Student: The target is a chemotaxis methyl-accepting receptor HlyB-like 4HB MCP domain-containing protein from unclassified Betaproteobacteria.

Its sequence, possibly a single domain, is: MRFSGFKTKTVVIALAAAVATSAFGYWGYGELREQQLRNEVTALVTDASLRMQAALSAEAVDDPAILRRFYEHAEAVDADFRKLHDADVTPVADLAYAADDYLLTSREILLRWASSQRHRLELSGSIKALQKHMRADNRTGAWVSEAIRAKERVEDDYRDYNRAVNALSTLLGTFPASREKMAPYVDAALLADERLVQAAREQALAASSQAADEVDRIRQLRTYR

The starting 63-residue minibinder is: SKEALEALLEEIQASKRELERLIAEAEAKDDEESAAEAEDLKFRWRFLDRLEGWVKRKLKAMQ

In silico complex, binder last:
């Protein structure tokens, strides 16, 4: 009968330890990769949230330079969106699916926010031009013709502004659903504030309604001699 | 969990169907702007298609 010597028991223990170490190492590597992917996606979502809050909380100013800032936010979120699509995020498909919707919605909100502000500035410009024309003392036939064209430009600019606001309002209305999809994966502090988004929606609709009242008063301006 | 992955799969598939509808609408329009929109929508469709494939493989492995 042969004894299993110290060498035989040591080899069996060493093989078991090597198998356990390899299995633990493989498991630990997979866990770290998944966590790295979750951190990367969370960073994209966080960037979009910060940019959306910055744009939607900005004061409306009568300065075209503000449009560049809004478009820069939209471009940055588009870059975040494309980074998500380029990354190998299938191991975190649930998070990636939610983030795809969130980044797309944020980018589209920023683009439509910028568009609504552009149309607001155009309308403000056409209203100012009409008001300046109405203050002229000499009401010739040429004056009458230009006054009619200036009123038509205000009407067209309002129509474009109102259309942009309605499109924006519809899109802002979808944000709570996109935020809810993300909520299981990230701290709520890293998501754009739902109340800020709703306040921005209400403000945009109110601003368009106030513009409608001003345009209605402009329709009543007398453009005859 | 299996139920969560099944729910996710259904959501991805619904999103792909909506994208397919929007792509068809954009391609039906004969202008440059609609063609660019269609390409952007296809970009999203391909991403969701990759996620769908992974979720399906994961579900199959859980049988």
């Amino acid at each position: 009968m042969r004894f299993s010597g110290f060498k035989t028991k040591t080899v069996v223990i060493a093989l078991a330890a090597a198998v356990a170490t390899s299995a633990f190492g493989y498991w630990g590597y997979g866990e770290l990769r998944e966590q790295q992917l979750r951190n990367e996606v969370t960073a994209l979502v966080t960037d979009a949230s910060l940019r959306m809050q910055a744009a939607l909380s900005a004061e409306a100013v009568d300065d075209p330079a503000i449009l560049r800032r809004f478009y820069e936010h939209a471009e940055a979120v588009d870059a975040d969106f494309r980074k998500l699509h380029d990354a190998d995020v299938t191991p975190v498909a649930d998070l990636a699916y939610a983030a795809d919707d969130y980044l797309l919605t944020s980018r589209e909100i920023l683009l439509r926010w910028a568009s609504s502000q552009r149309h607001r500035l155009e309308l403000s410009g056409s209203i100012k031009a009409l008001q300046k024309h109405m203050r002229a003392d000499n009401r010739t036939g040429a004056w009458v013709s230009e006054a009619i064209r200036a009123k038509e430009r205000v009407e067209d600019d309002y129509r474009d502004y109102n259309r942009a606001v309605n499109a924006l309002s519809t899109l802002l209305g979808t944000f709570p659903a996109s935020r809810e999809k993300m909520a299981p994966y990230v701290d709520a502090a890293l998501l754009a504030d739902e109340r800020l988004v709703q306040a921005a929606r209400e403000q945009a609709l109110a601003a368009s309604s106030q513009a409608a009242d001003e345009v209605d008063r402009i329709r009543q301006l007398r453009t005859y001699r | 969990s299996k139920e969560a992955l099944e729910a996710l799969l259904e959501e991805i598939q619904a999103s792909k169907r909506e994208l397919e509808r929007l792509i068809a609408e954009a391609e039906a329009k004969d202008d440059e702007e609609s063609a660019a929109e269609a390409e952007d929508l296809k970009f999203r469709w391909r991403f969701l298609d990759r996620l769908e494939g992974w979720v399906k493989r994961k579900l199959k492995a859980m049988q």

How does it sit?

Tutor: The complexes are computer models, so every structure and binding outcome is predicted rather than measured. Two binder helices lie against a mostly helical site. On the first, L8, E11, I12 and S15 gather around target Y97. On the second, F47 and L51 cover a largely nonpolar patch, L48 also meets Y97, and R44 forms a salt bridge with target D100. This design is our first reference, and any candidate that improves on the reference replaces it.

Student: Binder W54, on the second helix, rests against target T90, P91 and A93. Could W54G boost predicted affinity?

Tutor: Yes, it is predicted to boost binding and becomes the reference. Glycine only grazes T90, but binder K58 gains a hydrogen bond to the backbone of target P91. Removing the bulky ring may let the helix settle against that loop.

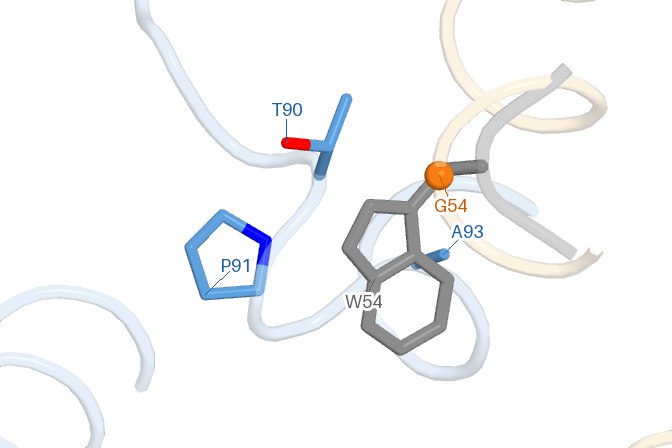
W54G beside target T90, P91 and A93, with the old side chain gray, the new residue orange and the target blue. In every panel, a dashed line is a polar contact in that particular model; a bond that most other predictions lack is treated as absent in the text.

Student: Binder F47 lies against target L84, H85, V89 and D100. Does F47H disrupt the modelled association?

Tutor: Yes, predicted association is badly disrupted, so F47 stays. No reliable pose emerges, but histidine is smaller and more polar, and probably covers this patch poorly.

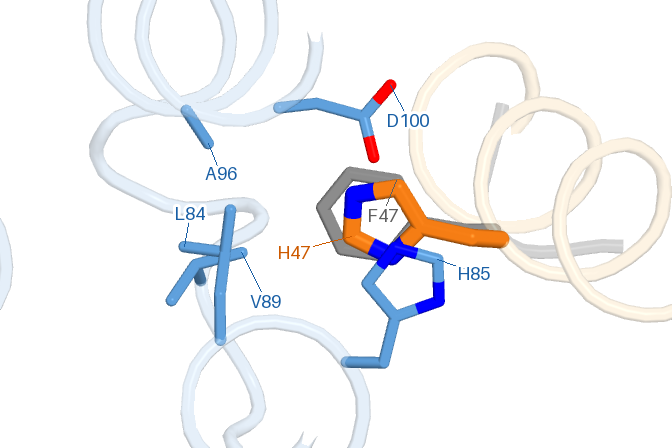
F47H among target L84, H85, V89, A96 and D100.

Student: Binder R50, on the second helix, hydrogen-bonds to the backbone of target H85. Does R50K gain or lose predicted affinity?

Tutor: Neither; computed affinity is conserved, and R50 stays. Lysine keeps that bond, adds one to the backbone of target A87 and touches T90, while binder F43 reaches target R82. The extra contacts bring no clear benefit.

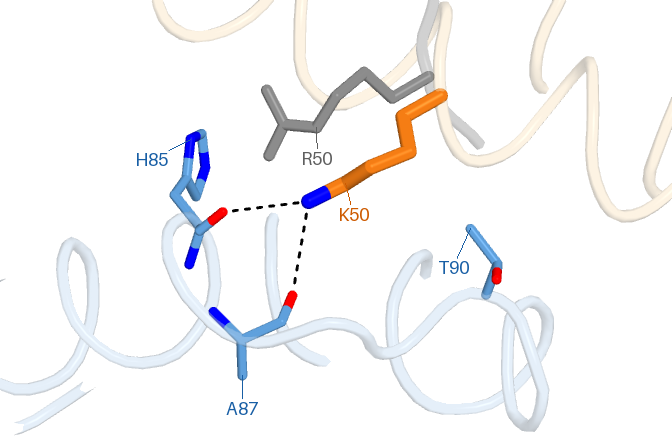
R50K near target H85, A87 and T90.

Student: Binder F43 touches target F81 and H85, and binder L51 touches target V89, T90, A93, A96 and Y97. True or false: F43M with L51M would cost some predicted binding.

Tutor: True, binding is predicted to fall, and neither edit is kept. M43 retains its partners, but M51 loses A96 and Y97. Binder E11 also loses its backbone hydrogen bond to Y97 and gains a salt bridge with target K181. Poorer packing at 51 is plausible, though this pair cannot isolate it.

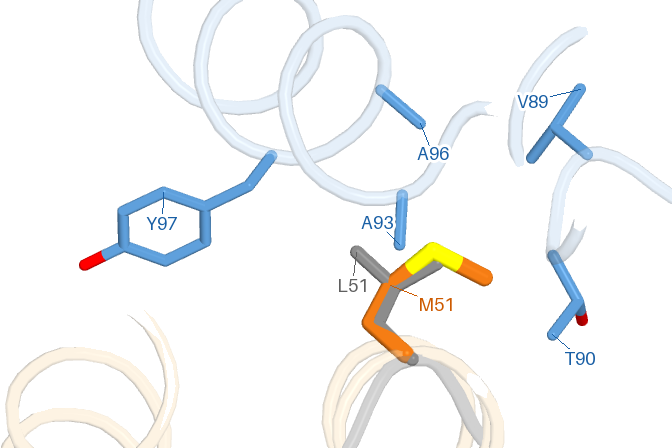
L51M against target V89, T90, A93, A96 and Y97.

Student: Binder E10 has no lasting target contact, while E11 leans on target Y97 and bonds to it through its own backbone. Could E10K with E11A boost modelled affinity?

Tutor: Yes, stronger binding is expected, and both edits enter the reference. K10 still lacks a steady partner, A11 keeps the Y97 contacts, and binder D40 gains a salt bridge with target R107. Reduced negative charge might suit a site containing target D94 and D100, but neither edit can be credited alone.

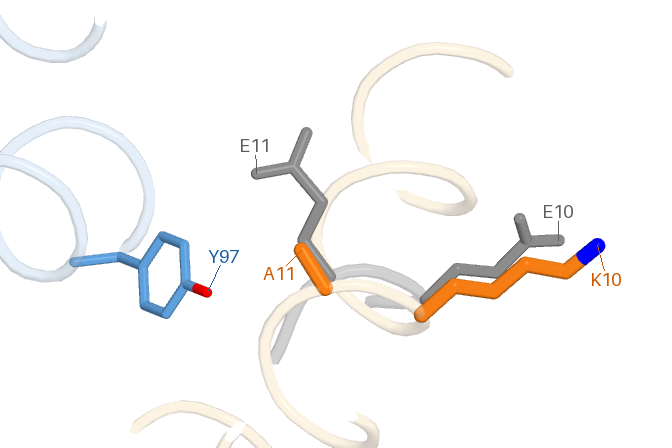
E10K and E11A with target Y97.

Student: Does A11Y, at that same contact with target Y97, disrupt the modelled association?

Tutor: Yes, predicted association weakens, so A11 stays. Tyrosine keeps both the packing and the backbone bond, leaving the loss unexplained by contacts.

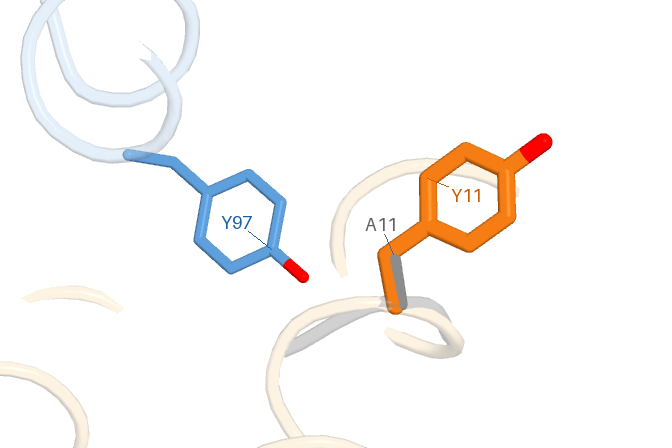
A11Y beside target Y97.

Student: Binder L48 touches target Y97, and binder R50 bonds to the backbone of target H85. Explain whether L48E with R50L gains or loses predicted affinity.

Tutor: It loses a great deal of predicted affinity and is dropped. The binder cannot be placed with confidence. One edit puts charge into a nonpolar contact and the other removes a hydrogen-bond donor, so either could be responsible.

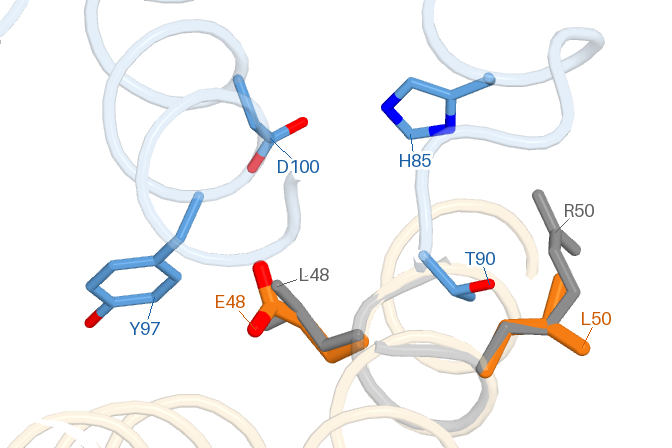
L48E and R50L laid onto the earlier design's pose, near target H85, T90, Y97 and D100.

Student: Binder F47 covers target L84, H85, V89 and D100, and binder L51 covers target T90, A93, A96 and Y97. True or false: F47Y with L51F would cost predicted binding.

Tutor: True, the computed loss is large, and the reference stands. There is no dependable pose. Both side chains grow, which may crowd a close fit, but their effects cannot be separated.

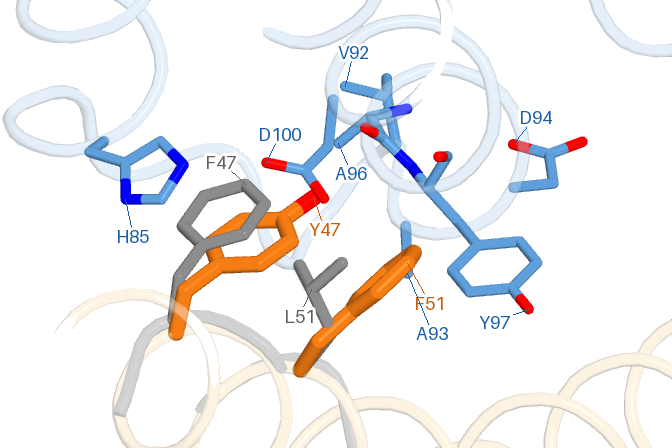
F47Y and L51F overlaid on the earlier design's pose, near target H85, A93, A96, Y97 and D100.

Student: Could F47R, in that same patch around target L84 and V89, boost predicted affinity?

Tutor: No, it is expected to reduce binding sharply, so F47 remains. The pose is uncertain, but burying a charge among nonpolar groups is probably costly, even with target D100 nearby.

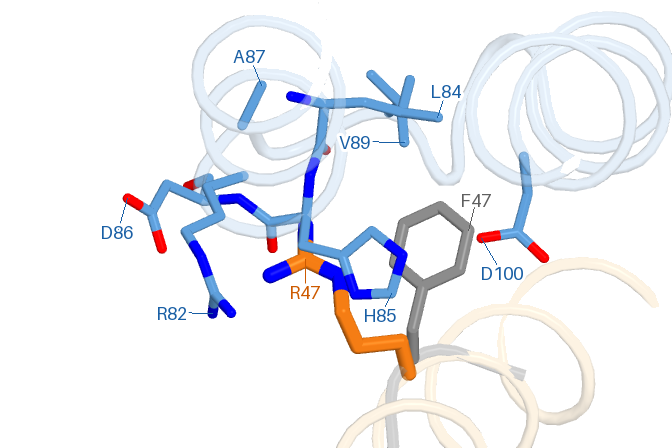
F47R laid onto the earlier design's pose, among target L84, H85, V89 and D100.

Student: Binder F43 still rests on target F81 and H85. Does F43M alone disrupt the modelled association?

Tutor: No, predicted association is essentially unaffected, and the reference is unchanged. Methionine keeps both contacts. This points toward L51M as the cause of the earlier pair's loss, although the reference has since changed.

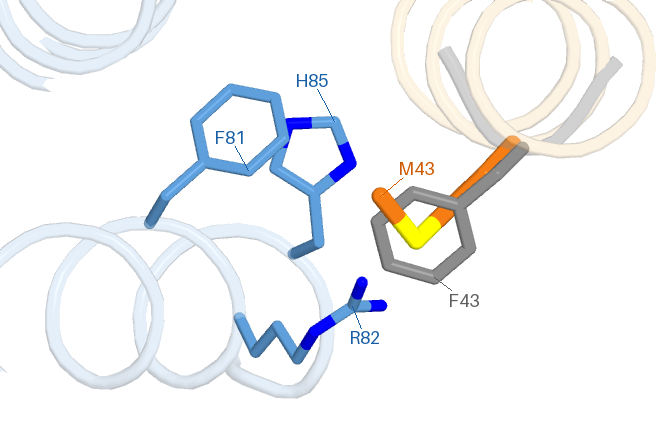
F43M beside target F81, R82 and H85.

Student: Binder I12 sits against target Y97. Does I12E gain or lose predicted affinity?

Tutor: It loses heavily in the prediction, so I12 stays. Glutamate still touches Y97, so contacts alone don't explain the drop. Partly shielding a carboxylate from water beside the ring may be the penalty.

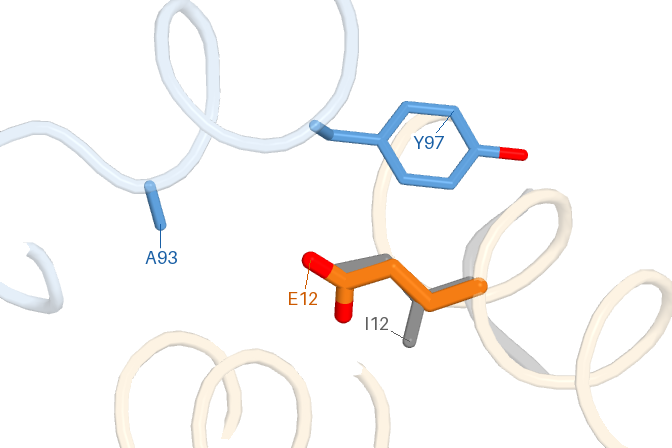
I12E near target A93 and Y97.

Student: Binder I12 and L48 meet target Y97 from different helices. True or false: I12V with L48A would cost predicted binding.

Tutor: True, much of the predicted binding is lost, and neither is kept. V12 still reaches Y97, A48 has no steady target contact, and binder R44 loses its salt bridge with target D100. Shrinking both side chains probably loosens the packing around the ring.

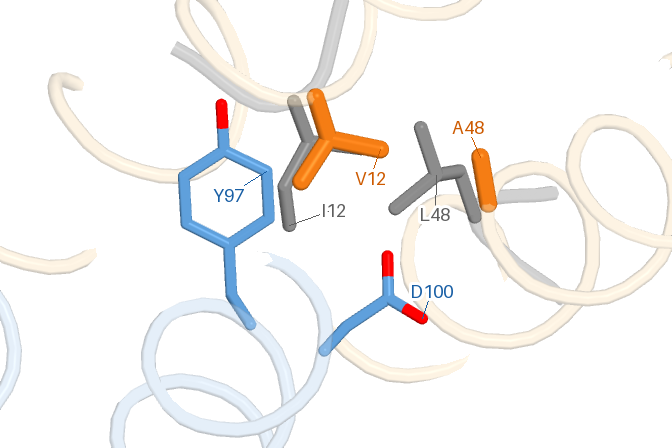
I12V and L48A with target Y97 and D100.

Student: Binder A11 contacts target Y97 through packing and a backbone bond. Could A11Q boost modelled affinity?

Tutor: No, binding is expected to stay level, and A11 remains. Glutamine keeps both contacts. The bridge from binder D40 to target R107 disappears, suggesting that it contributes little.

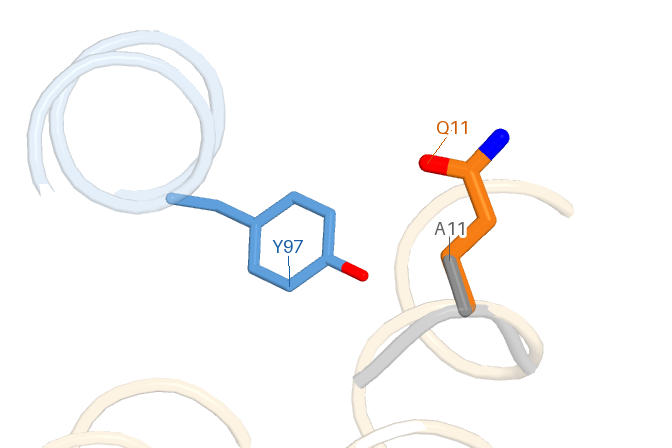
A11Q beside target Y97.

Student: Does F47I, replacing the binder's ring against target L84, H85, V89 and D100, disrupt the modelled association?

Tutor: Yes, predicted association is severely disrupted, and F47 stays. No trustworthy pose results. Isoleucine is nonpolar too, so the patch seems to need phenylalanine's size and flat shape as well.

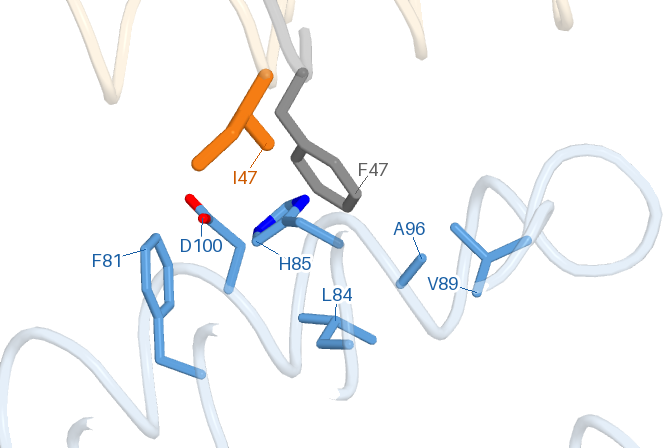
F47I among target F81, L84, H85, V89, A96 and D100.

Student: Explain whether F43D, at the binder's contact with target F81 and H85, gains or loses predicted affinity.

Tutor: Neither; computed affinity is conserved, and the reference stands. Aspartate only brushes H85, and the bridge from binder D40 to target R107 is lost. Aromatic packing at 43 appears dispensable.

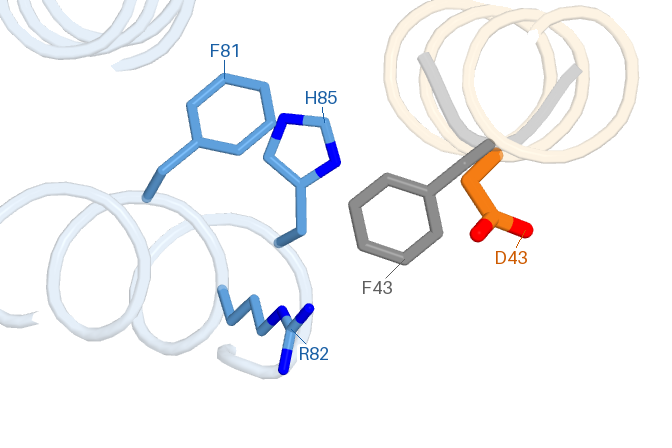
F43D near target F81, R82 and H85.

Student: Binder L51 nestles against target T90, A93, A96 and Y97. True or false: L51E would cost predicted binding.

Tutor: True, predicted binding falls steeply, so L51 stays. The candidate has no reliable pose. This largely nonpolar surface probably cannot repay the cost of stripping water from a charge.

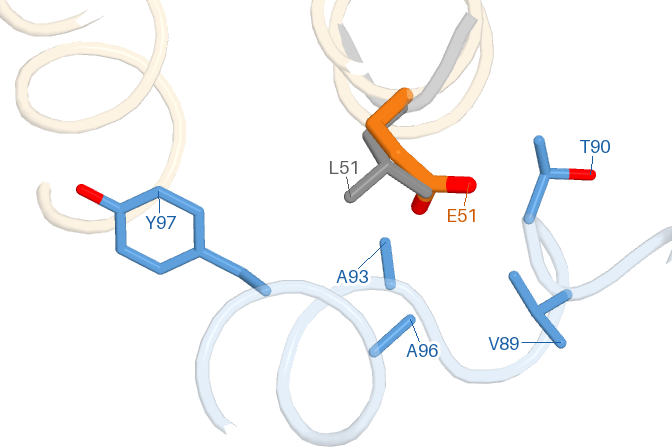
L51E laid onto the earlier design's pose, against target V89, T90, A93, A96 and Y97.

Student: Could F43R, replacing the binder's ring on target F81 and H85, boost modelled affinity?

Tutor: Yes, it is predicted to boost binding and joins the reference. Arginine lies along target R82 and H85 and hydrogen-bonds to H85. Its long chain and polar tip may together outweigh repulsion from the nearby positive charges of target R82 and R107.

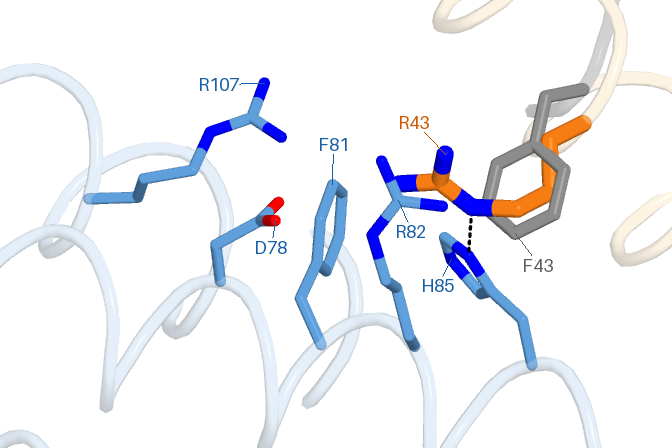
F43R among target D78, F81, R82, H85 and R107.

Student: Binder A11 still touches target Y97 and bonds to it through the backbone. Does A11E disrupt the modelled association?

Tutor: No, predicted association is about the same, so A11 stays. Both contacts persist. Removing this glutamate may therefore have mattered less than E10K earlier, though E10K is never tested alone.

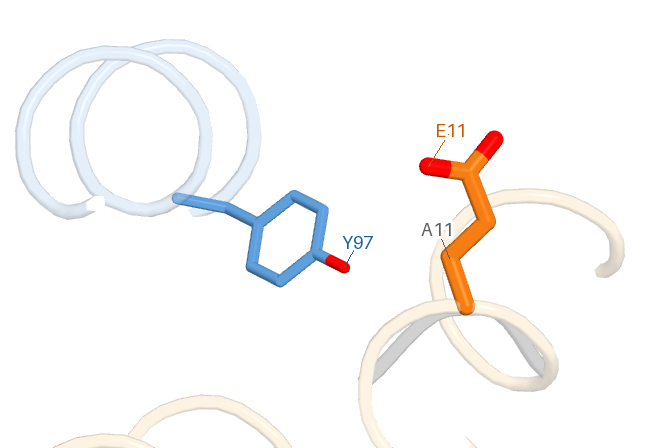
A11E beside target Y97.

Student: Which design is best overall?

Tutor: The one carrying E10K, E11A, F43R and W54G: SKEALEALLKAIQASKRELERLIAEAEAKDDEESAAEAEDLKRRWRFLDRLEGGVKRKLKAMQ

It is predicted to bind far better than the start, with a confidently modelled interface.

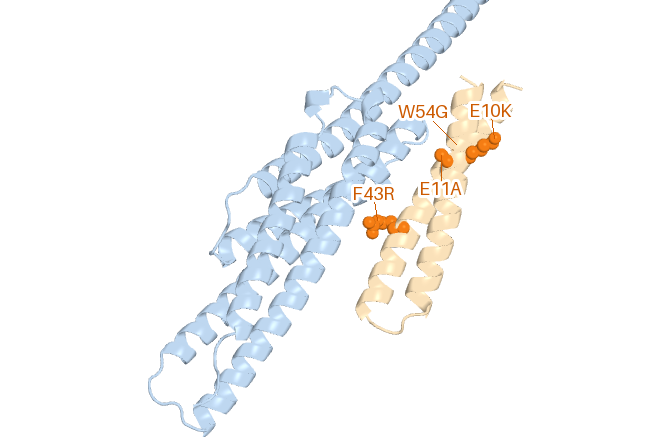
The whole final complex, with the target pale blue, the binder pale orange and side chains that differ from the start as orange spheres.

Student: What does this target want from a binder?

Tutor: The predictions favor a closely fitted nonpolar core: phenylalanine at binder 47 against target L84, H85 and V89, leucine at 51 over target A93 and A96, and binder I12 and L48 around target Y97. Binder L8 and S15 also meet that ring, and R44 pairs with target D100, though none of these three is edited.

Around that core, they favor arginine at binder 43, a tolerant position, and glycine over tryptophan at 54, with K58 reaching the backbone of target P91. Position 50 accepts arginine or lysine as a donor to the target's backbone. Position 11 accepts alanine, glutamine or glutamate alongside K10, but tyrosine fares worse.

Above all, the predictions argue against putting charge into the core, replacing F47, or trimming the side chains that surround target Y97.